# A minibinder against a DUF1310 family protein

The starting design was a 63-residue helical minibinder that laid its first helix across the strands of its target, a DUF1310 family protein from Listeria booriae. All structures and binding effects described here were computed, not measured.

Target: MKYKMDQQKLQDDMVKVVKANEHLVEDDLKQDDKYDRIKSVSIEYNSIMKSPMGGLLFQGYVNDDPSLTFNAGFQKYQDEIETSNVAPKEKLDEFL

Starting design: SEEEEEEIKRILELLEFDMRQYLKRNGWDEDSEEGKEVRERFYDWFYDYINDEDYSFSDDDFK

Predicted starting complex, target first:
């Protein structure tokens, strides 16, 4: 029981951090969006997990199309995001 | 279960992405001595993660 409560708390905290920094993901994706094809960015909050290197990892998709997926991550230092990384998966990379 | 298998695949995919980004940030090739050591650590972490449902929170991770 205690482990479930602790994990839910951790998940809720991670979701808050990701929500507060979603703009970094959109900005990173837009840098490679040569033809302005990205209209929206969605994050799969159930996919958020801890990184062994310190930080957060998660998946998302664009344009309300779950087949246009990307992997993303934040590096965190003292409750602040230091850097972000975004890598479109194959179908999204071809779409852009 | 099918749901557990899909979650494990997602976890592995994210960890491999994390590993590749880490190698890229440090300028290490996957086949270098540094790259092989990083890969070993990521997969060790992955197996510990999927097998250890009882580990506690760590303040160092997110605080």
């Amino acid at each position: 029981m205690k482990y479930k409560m602790d994990q839910q708390k951790l998940q809720d905290d991670m979701v808050k951090v990701v929500k507060a920094n979603e703009h970094l993901v959109e900005d990173d994706l837009k840098q490679d969006d040569k033809y302005d094809r990205i209209k929206s960015v969605s994050i799969e909050y159930n996919s958020i997990m801890k990184s062994p290197m310190g930080g957060l990892l998660f998946q998302g998709y664009v344009n309300d199309d779950p087949s246009l997926t990307f992997n993303a991550g934040f590096q965190k230092y003292q409750d602040e995001i230091e850097t972000s990384n975004v890598a479109p998966k194959e179908k999204l990379d071809e779409f852009l | 279960s099918e749901e557990e298998e899909e979650e494990i695949k997602r976890i592995l995919e994210l960890l491999e992405f994390d590993m590749r980004q880490y190698l890229k940030r440090n300028g290490w090739d996957e086949d270098s001595e540094e790259g092989k050591e990083v890969r070993e650590r990521f997969y060790d972490w992955f197996y510990d993660y999927i097998n250890d449902e009882d580990y506690s929170f760590s303040d160092d991770d997110f605080k």

Along that helix, L14 and F17 covered the target surface around L57 and N71, while E13 and D18 hydrogen-bonded to target Q59 and S51, respectively. The second helix met the target's P52–M53 loop, and tail residue F62 rested against target G55 and L56.

## E6A, R20Y and K63L

The predicted interaction lost strength against the starting baseline. Binder positions 6 and 20 made no lasting contact before or after, while L63 newly reached target D13 and M14. These contacts did not explain the loss.

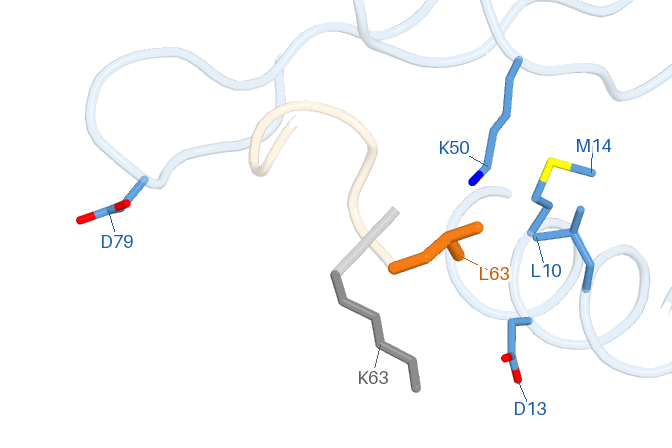
K63L near target D13 and M14, with the old side chain gray, the new one orange and target residues blue. Dashes in these pictures mark polar contacts in a single prediction; the text goes by what most predictions agree on, which may be fewer bonds.

## L14T and K63Y

The computed effect on binding was strongly unfavorable, and the variant could not be placed reliably. Binder K63 had been free, but L14 had nestled among target M49, L57 and F58, a hydrophobic patch that a smaller, polar threonine would probably cover poorly.

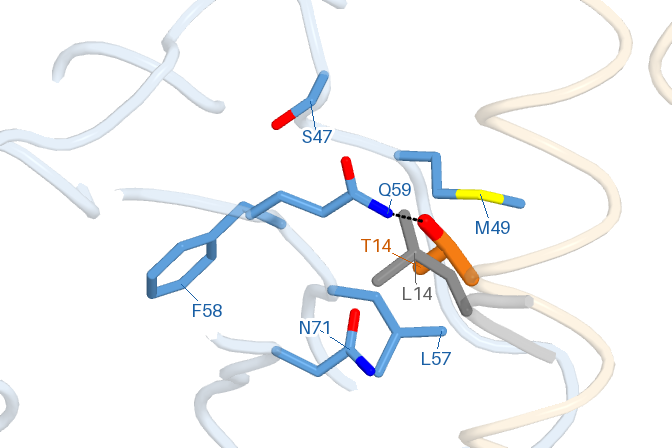
L14T among target M49, L57, F58 and Q59.

## F17Q, R25Y and D54E

These replacements sharply reduced modelled affinity, leaving no dependable complex. Binder F17 had spanned target L57, A72 and A87, R25 had touched target Q75, and D54 had grazed target Y3. Losing the broad phenyl ring was a plausible cause, though not an isolated one.

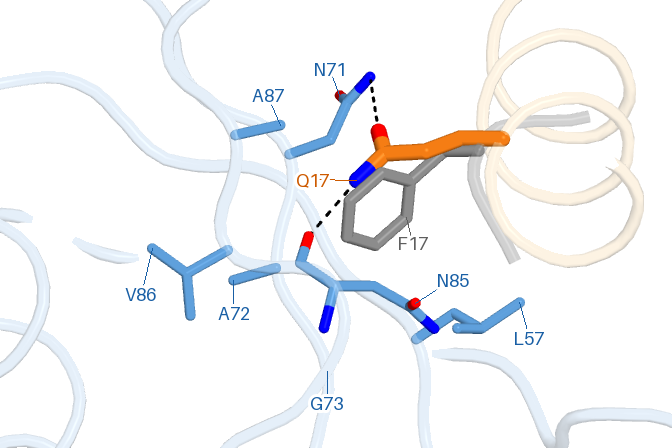
F17Q beside target L57, N71, A72 and A87.

## R41Y, F42Y and D59N

Swapping these in gave a stronger predicted binder, which became the baseline. Unlike the arginine, Y41 lay against target P52 and M53 and hydrogen-bonded to the P52 backbone. Binder Y42 kept the phenylalanine's contacts with that loop, and position 59 stayed free. Tyrosine at 41 probably helped by offering a ring to the nonpolar side chains and a hydroxyl to the backbone.

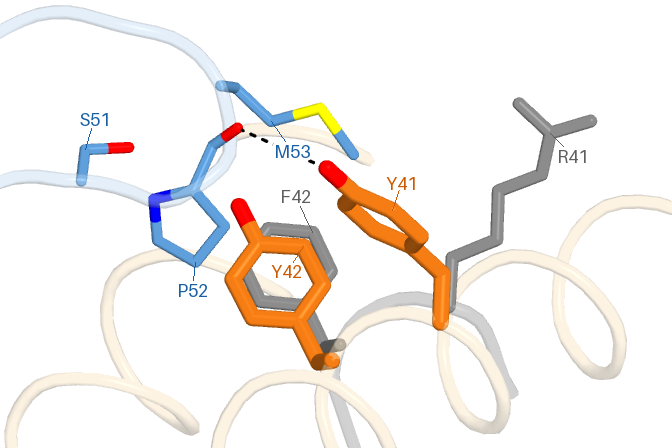
F42Y and R41Y beside target S51, P52 and M53.

## D18T, Y22F and D54E

Introduced into the baseline, these changes severely impaired predicted binding, and no convincing arrangement emerged. Binder D18 had hydrogen-bonded to target S51, Y22 had leaned on target M53, and D54 had been unengaged. Threonine may have been unable to reproduce the carboxylate's bond.

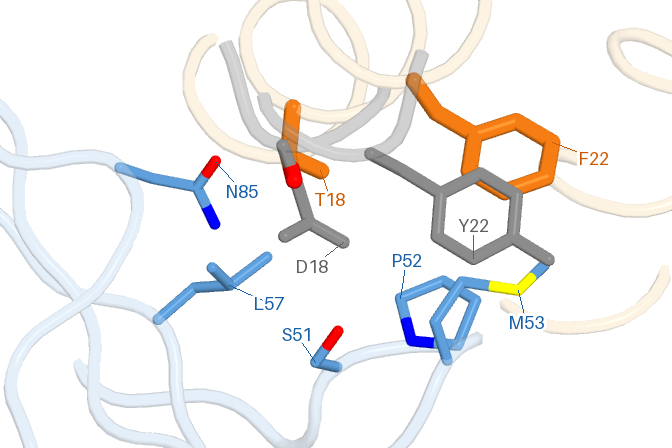
D18T and Y22F near target S51, M53 and L57.

## E13D and K63L

The prediction was enhanced binding, and both replacements were carried forward. Binder D13 preserved the hydrogen bond to target Q59 and the salt bridge to target K89. Where lysine had found no partner, L63 settled against target V17, Q75, K76 and I81, while binder F62 gained a backbone hydrogen bond with target G55. A better-seated tail was a plausible explanation, although K63L had also appeared in a losing variant, with different contacts.

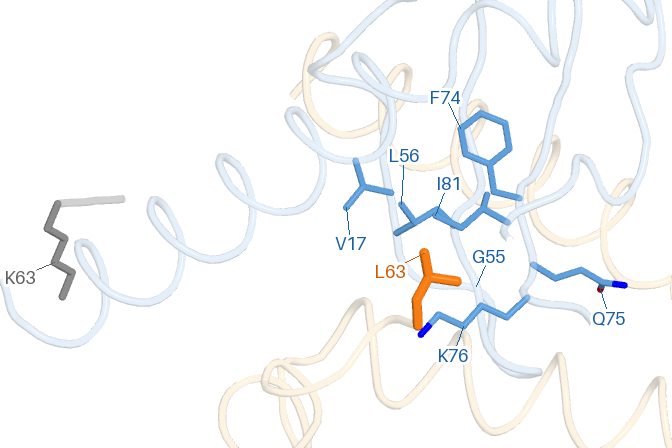
K63L near target V17, Q75, K76 and I81, with the old binder laid onto the new pose.

## Y22K, Y41W and N59F

This variant's modelled interaction was weaker than the baseline's. Binder K22 added hydrogen bonds to target S51 and G54, and position 59 traded target L10 for D6. Binder W41 kept the bond to target P52 but lost tyrosine's packing on the loop, which may have outweighed the new bonds.

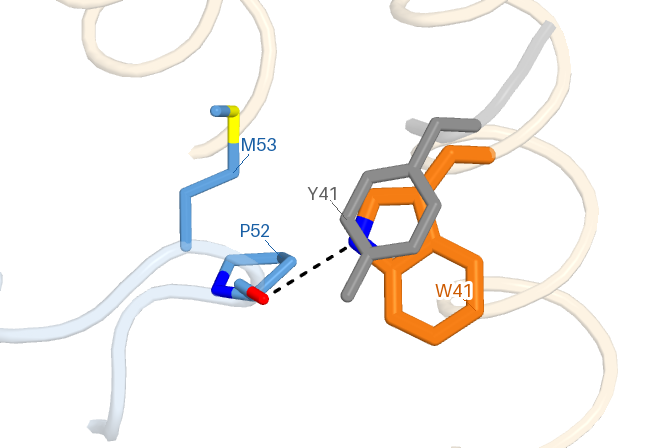
Y41W beside target P52 and M53.

## R10Y, F17K and L63R

The predicted effect was highly unfavorable, with no trustworthy placement. Binder R10 had rested on target S47 and Q59, F17 on a patch including A72 and A87, and L63 on one including V17 and I81. Bringing charges to those nonpolar side chains was probably costly.

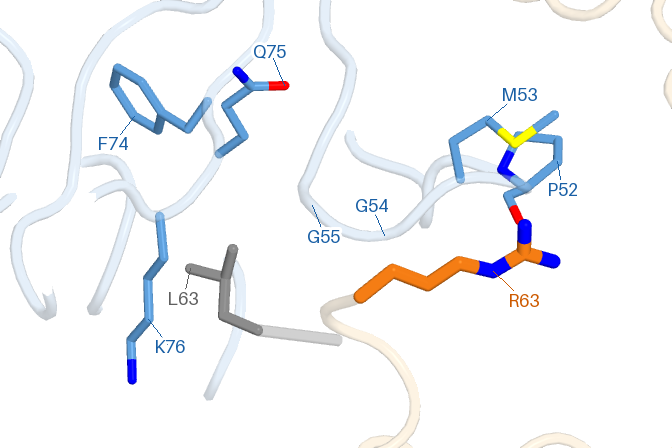
L63R near target G55, F74, Q75 and K76, with the variant laid onto the earlier design's pose.

## W45G, F57Y and S58A

Computed affinity fell steeply. Binder W45 had covered target M49 and P52, whereas glycine only brushed P52. Binder A58 lost serine's backbone bond to target K50, position 57 stayed free, and F62 shifted away from target L10 and M14. Glycine may have both removed packing and loosened the second helix.

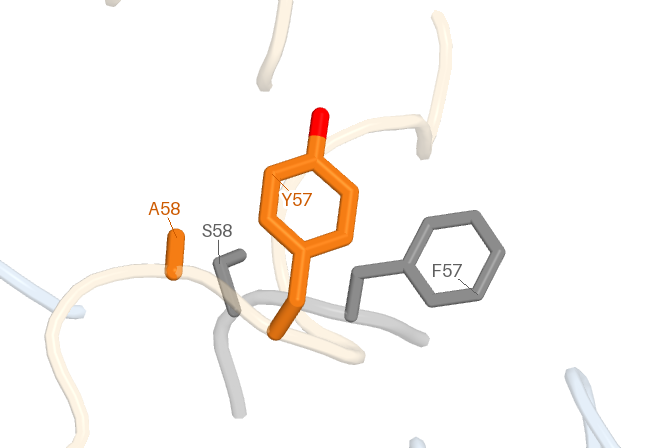
F57Y and S58A, with the old binder laid onto the new pose and no target residue close enough to draw.

## Q21S, Y43D and S58A

With these swapped in, the binder was predicted to be stronger and became the baseline. Its S21 retained glutamine's hydrogen bond and packing with target N85, position 43 stayed out of contact, and A58 gave up the bond to target K50. The contacts offered no clear reason for the gain.

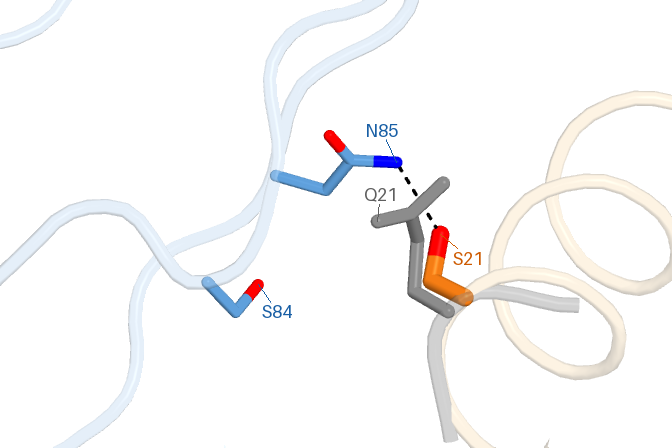
Q21S beside target S84 and N85.

## Y49K, D52E and D54P

Placed in the baseline, these replacements left predicted binding about the same and were not kept. Binder K49 newly touched target M49 and E52 grazed target Y3, while P54 lost aspartate's backbone bond to Y3, suggesting that this bond was dispensable or its loss offset.

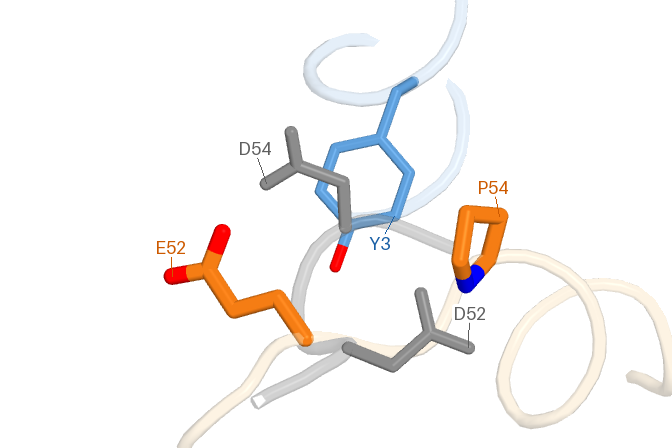
D54P and D52E near target Y3, with the old binder laid onto the new pose.

## D54L, A58M and F62Y

The prediction here was reduced binding. Binder F62 had sat among target L10, M14, V17 and L56, but Y62 held no lasting contact. Binder L54 also let go of target Y3, and position 58 remained free. The added hydroxyl perhaps suited the phenylalanine's largely hydrophobic site poorly.

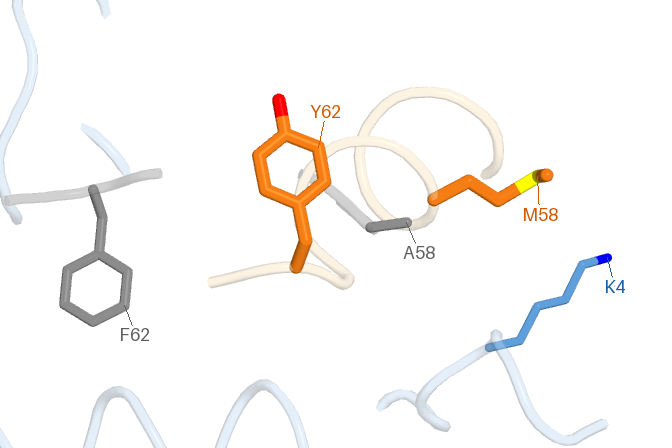
F62Y and A58M with target K4, the old binder laid onto the new pose.

## L14K, D18Y and D54N

The modelled interaction lost much of its strength, and its geometry became uncertain. Lysine brought charge to the position facing target M49, L57 and F58, while tyrosine removed the carboxylate bonded to target S51. Either seemed likelier to matter than the conservative replacement beside target Y3.

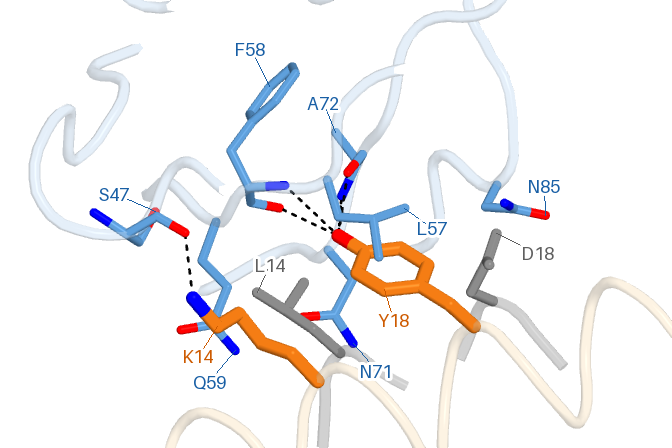
D18Y and L14K near target L57, F58, Q59 and N71.

## D18Y, Y42L and N59A

The effect on computed binding was markedly unfavorable. Binder Y18 pressed against target P52 and M53 without aspartate's bond to S51. Binder L42 lost target M53, A59 lost the backbone bond to target K50, and the unchanged Y41 lost its hold on target P52. A bulky ring at 18 may have disturbed the fit around the loop.

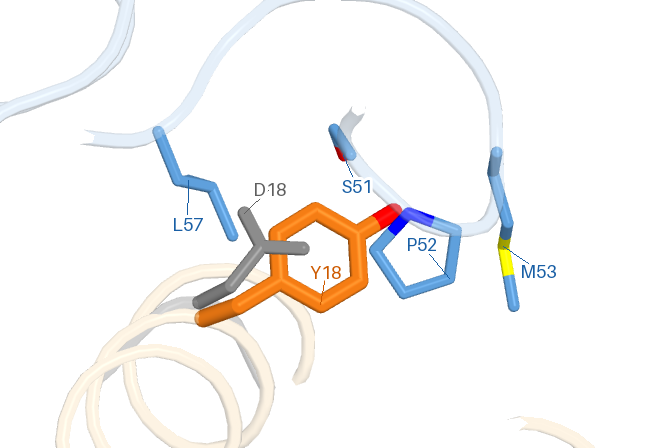
D18Y beside target S51, P52, M53 and L57.

## M19F, W45A and Y49K

This variant was roughly neutral for predicted affinity and was set aside. Binder position 19 stayed free, A45 kept target P52 but lost M49, and binder K49 picked up that methionine. Tryptophan thus appeared replaceable, perhaps because alanine supports a helix better than glycine does, or because lysine compensated.

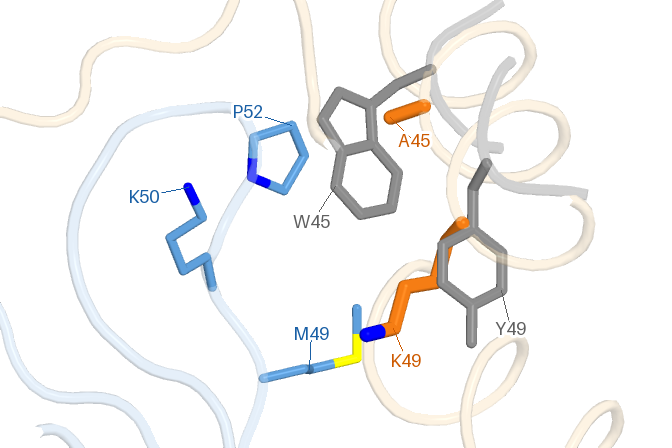
W45A and Y49K near target M49, K50 and P52.

## Y49K and F57Y

Swapping in this pair gave modelled binding much like that of the baseline, which stood. Binder K49 again reached target M49, while Y57 lost phenylalanine's contact with target Q7. Both changes may have been minor, or they may have cancelled.

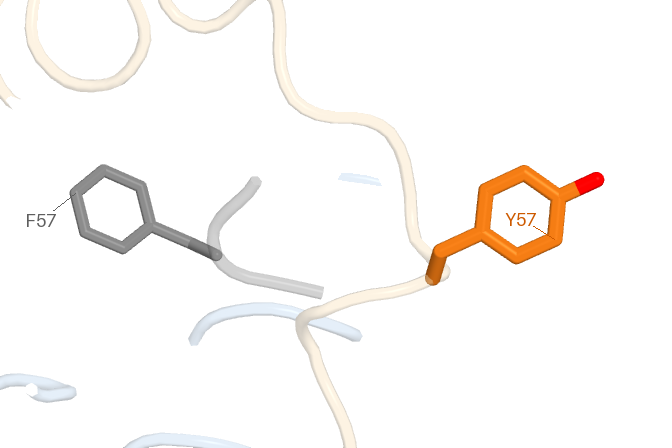
F57Y, with the old binder laid onto the new pose and no target residue near enough to show.

## E53L, D54E and A58K

Added to the baseline, these replacements did not appreciably alter predicted binding and were not retained. The contacts were equally unchanged: binder L53 still skimmed target Y3 and Q7, E54 kept the backbone bond and packing with Y3, and position 58 remained free.

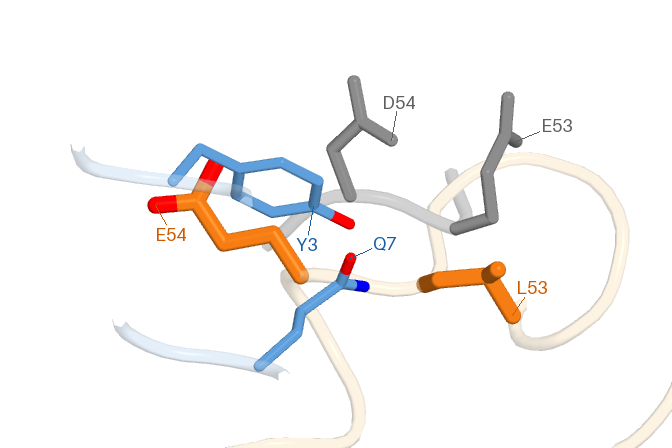
D54E and E53L beside target Y3 and Q7.

## The final design and what the target favored

The best design carried E13D, Q21S, R41Y, F42Y, Y43D, S58A, D59N and K63L. It was predicted to bind far better than the start, through a confidently modelled interface.

Final design: SEEEEEEIKRILDLLEFDMRSYLKRNGWDEDSEEGKEVREYYDDWFYDYINDEDYSFANDDFL

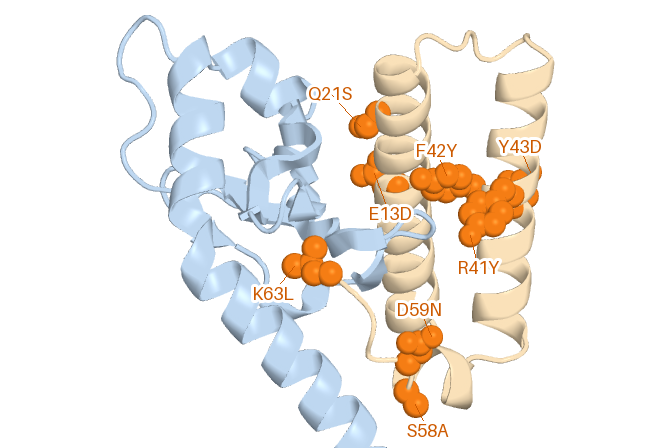
The final complex, with the target pale blue, the binder pale orange and side chains that differ from the start as orange spheres.

The predictions favored hydrophobic L14 and F17 against the target's strands, flanked by polar partners: an acid at binder position 13 for target Q59 and K89, D18 for target S51, and a hydrogen-bonding side chain at 21 for target N85. They also favored tyrosines at 41 and 42 against the target's P52–M53 loop, and a nonpolar F62–L63 tail reaching toward target M14, V17 and I81. Binder positions 49 and 52–54 appeared more tolerant.

The predictions disfavored variants with polar or charged residues at binder positions 14 or 17, threonine or tyrosine at 18, or glycine at 45, and less severely those with tryptophan at 41 or tyrosine at 62. Because every replacement came with others, each of these preferences remained an inference.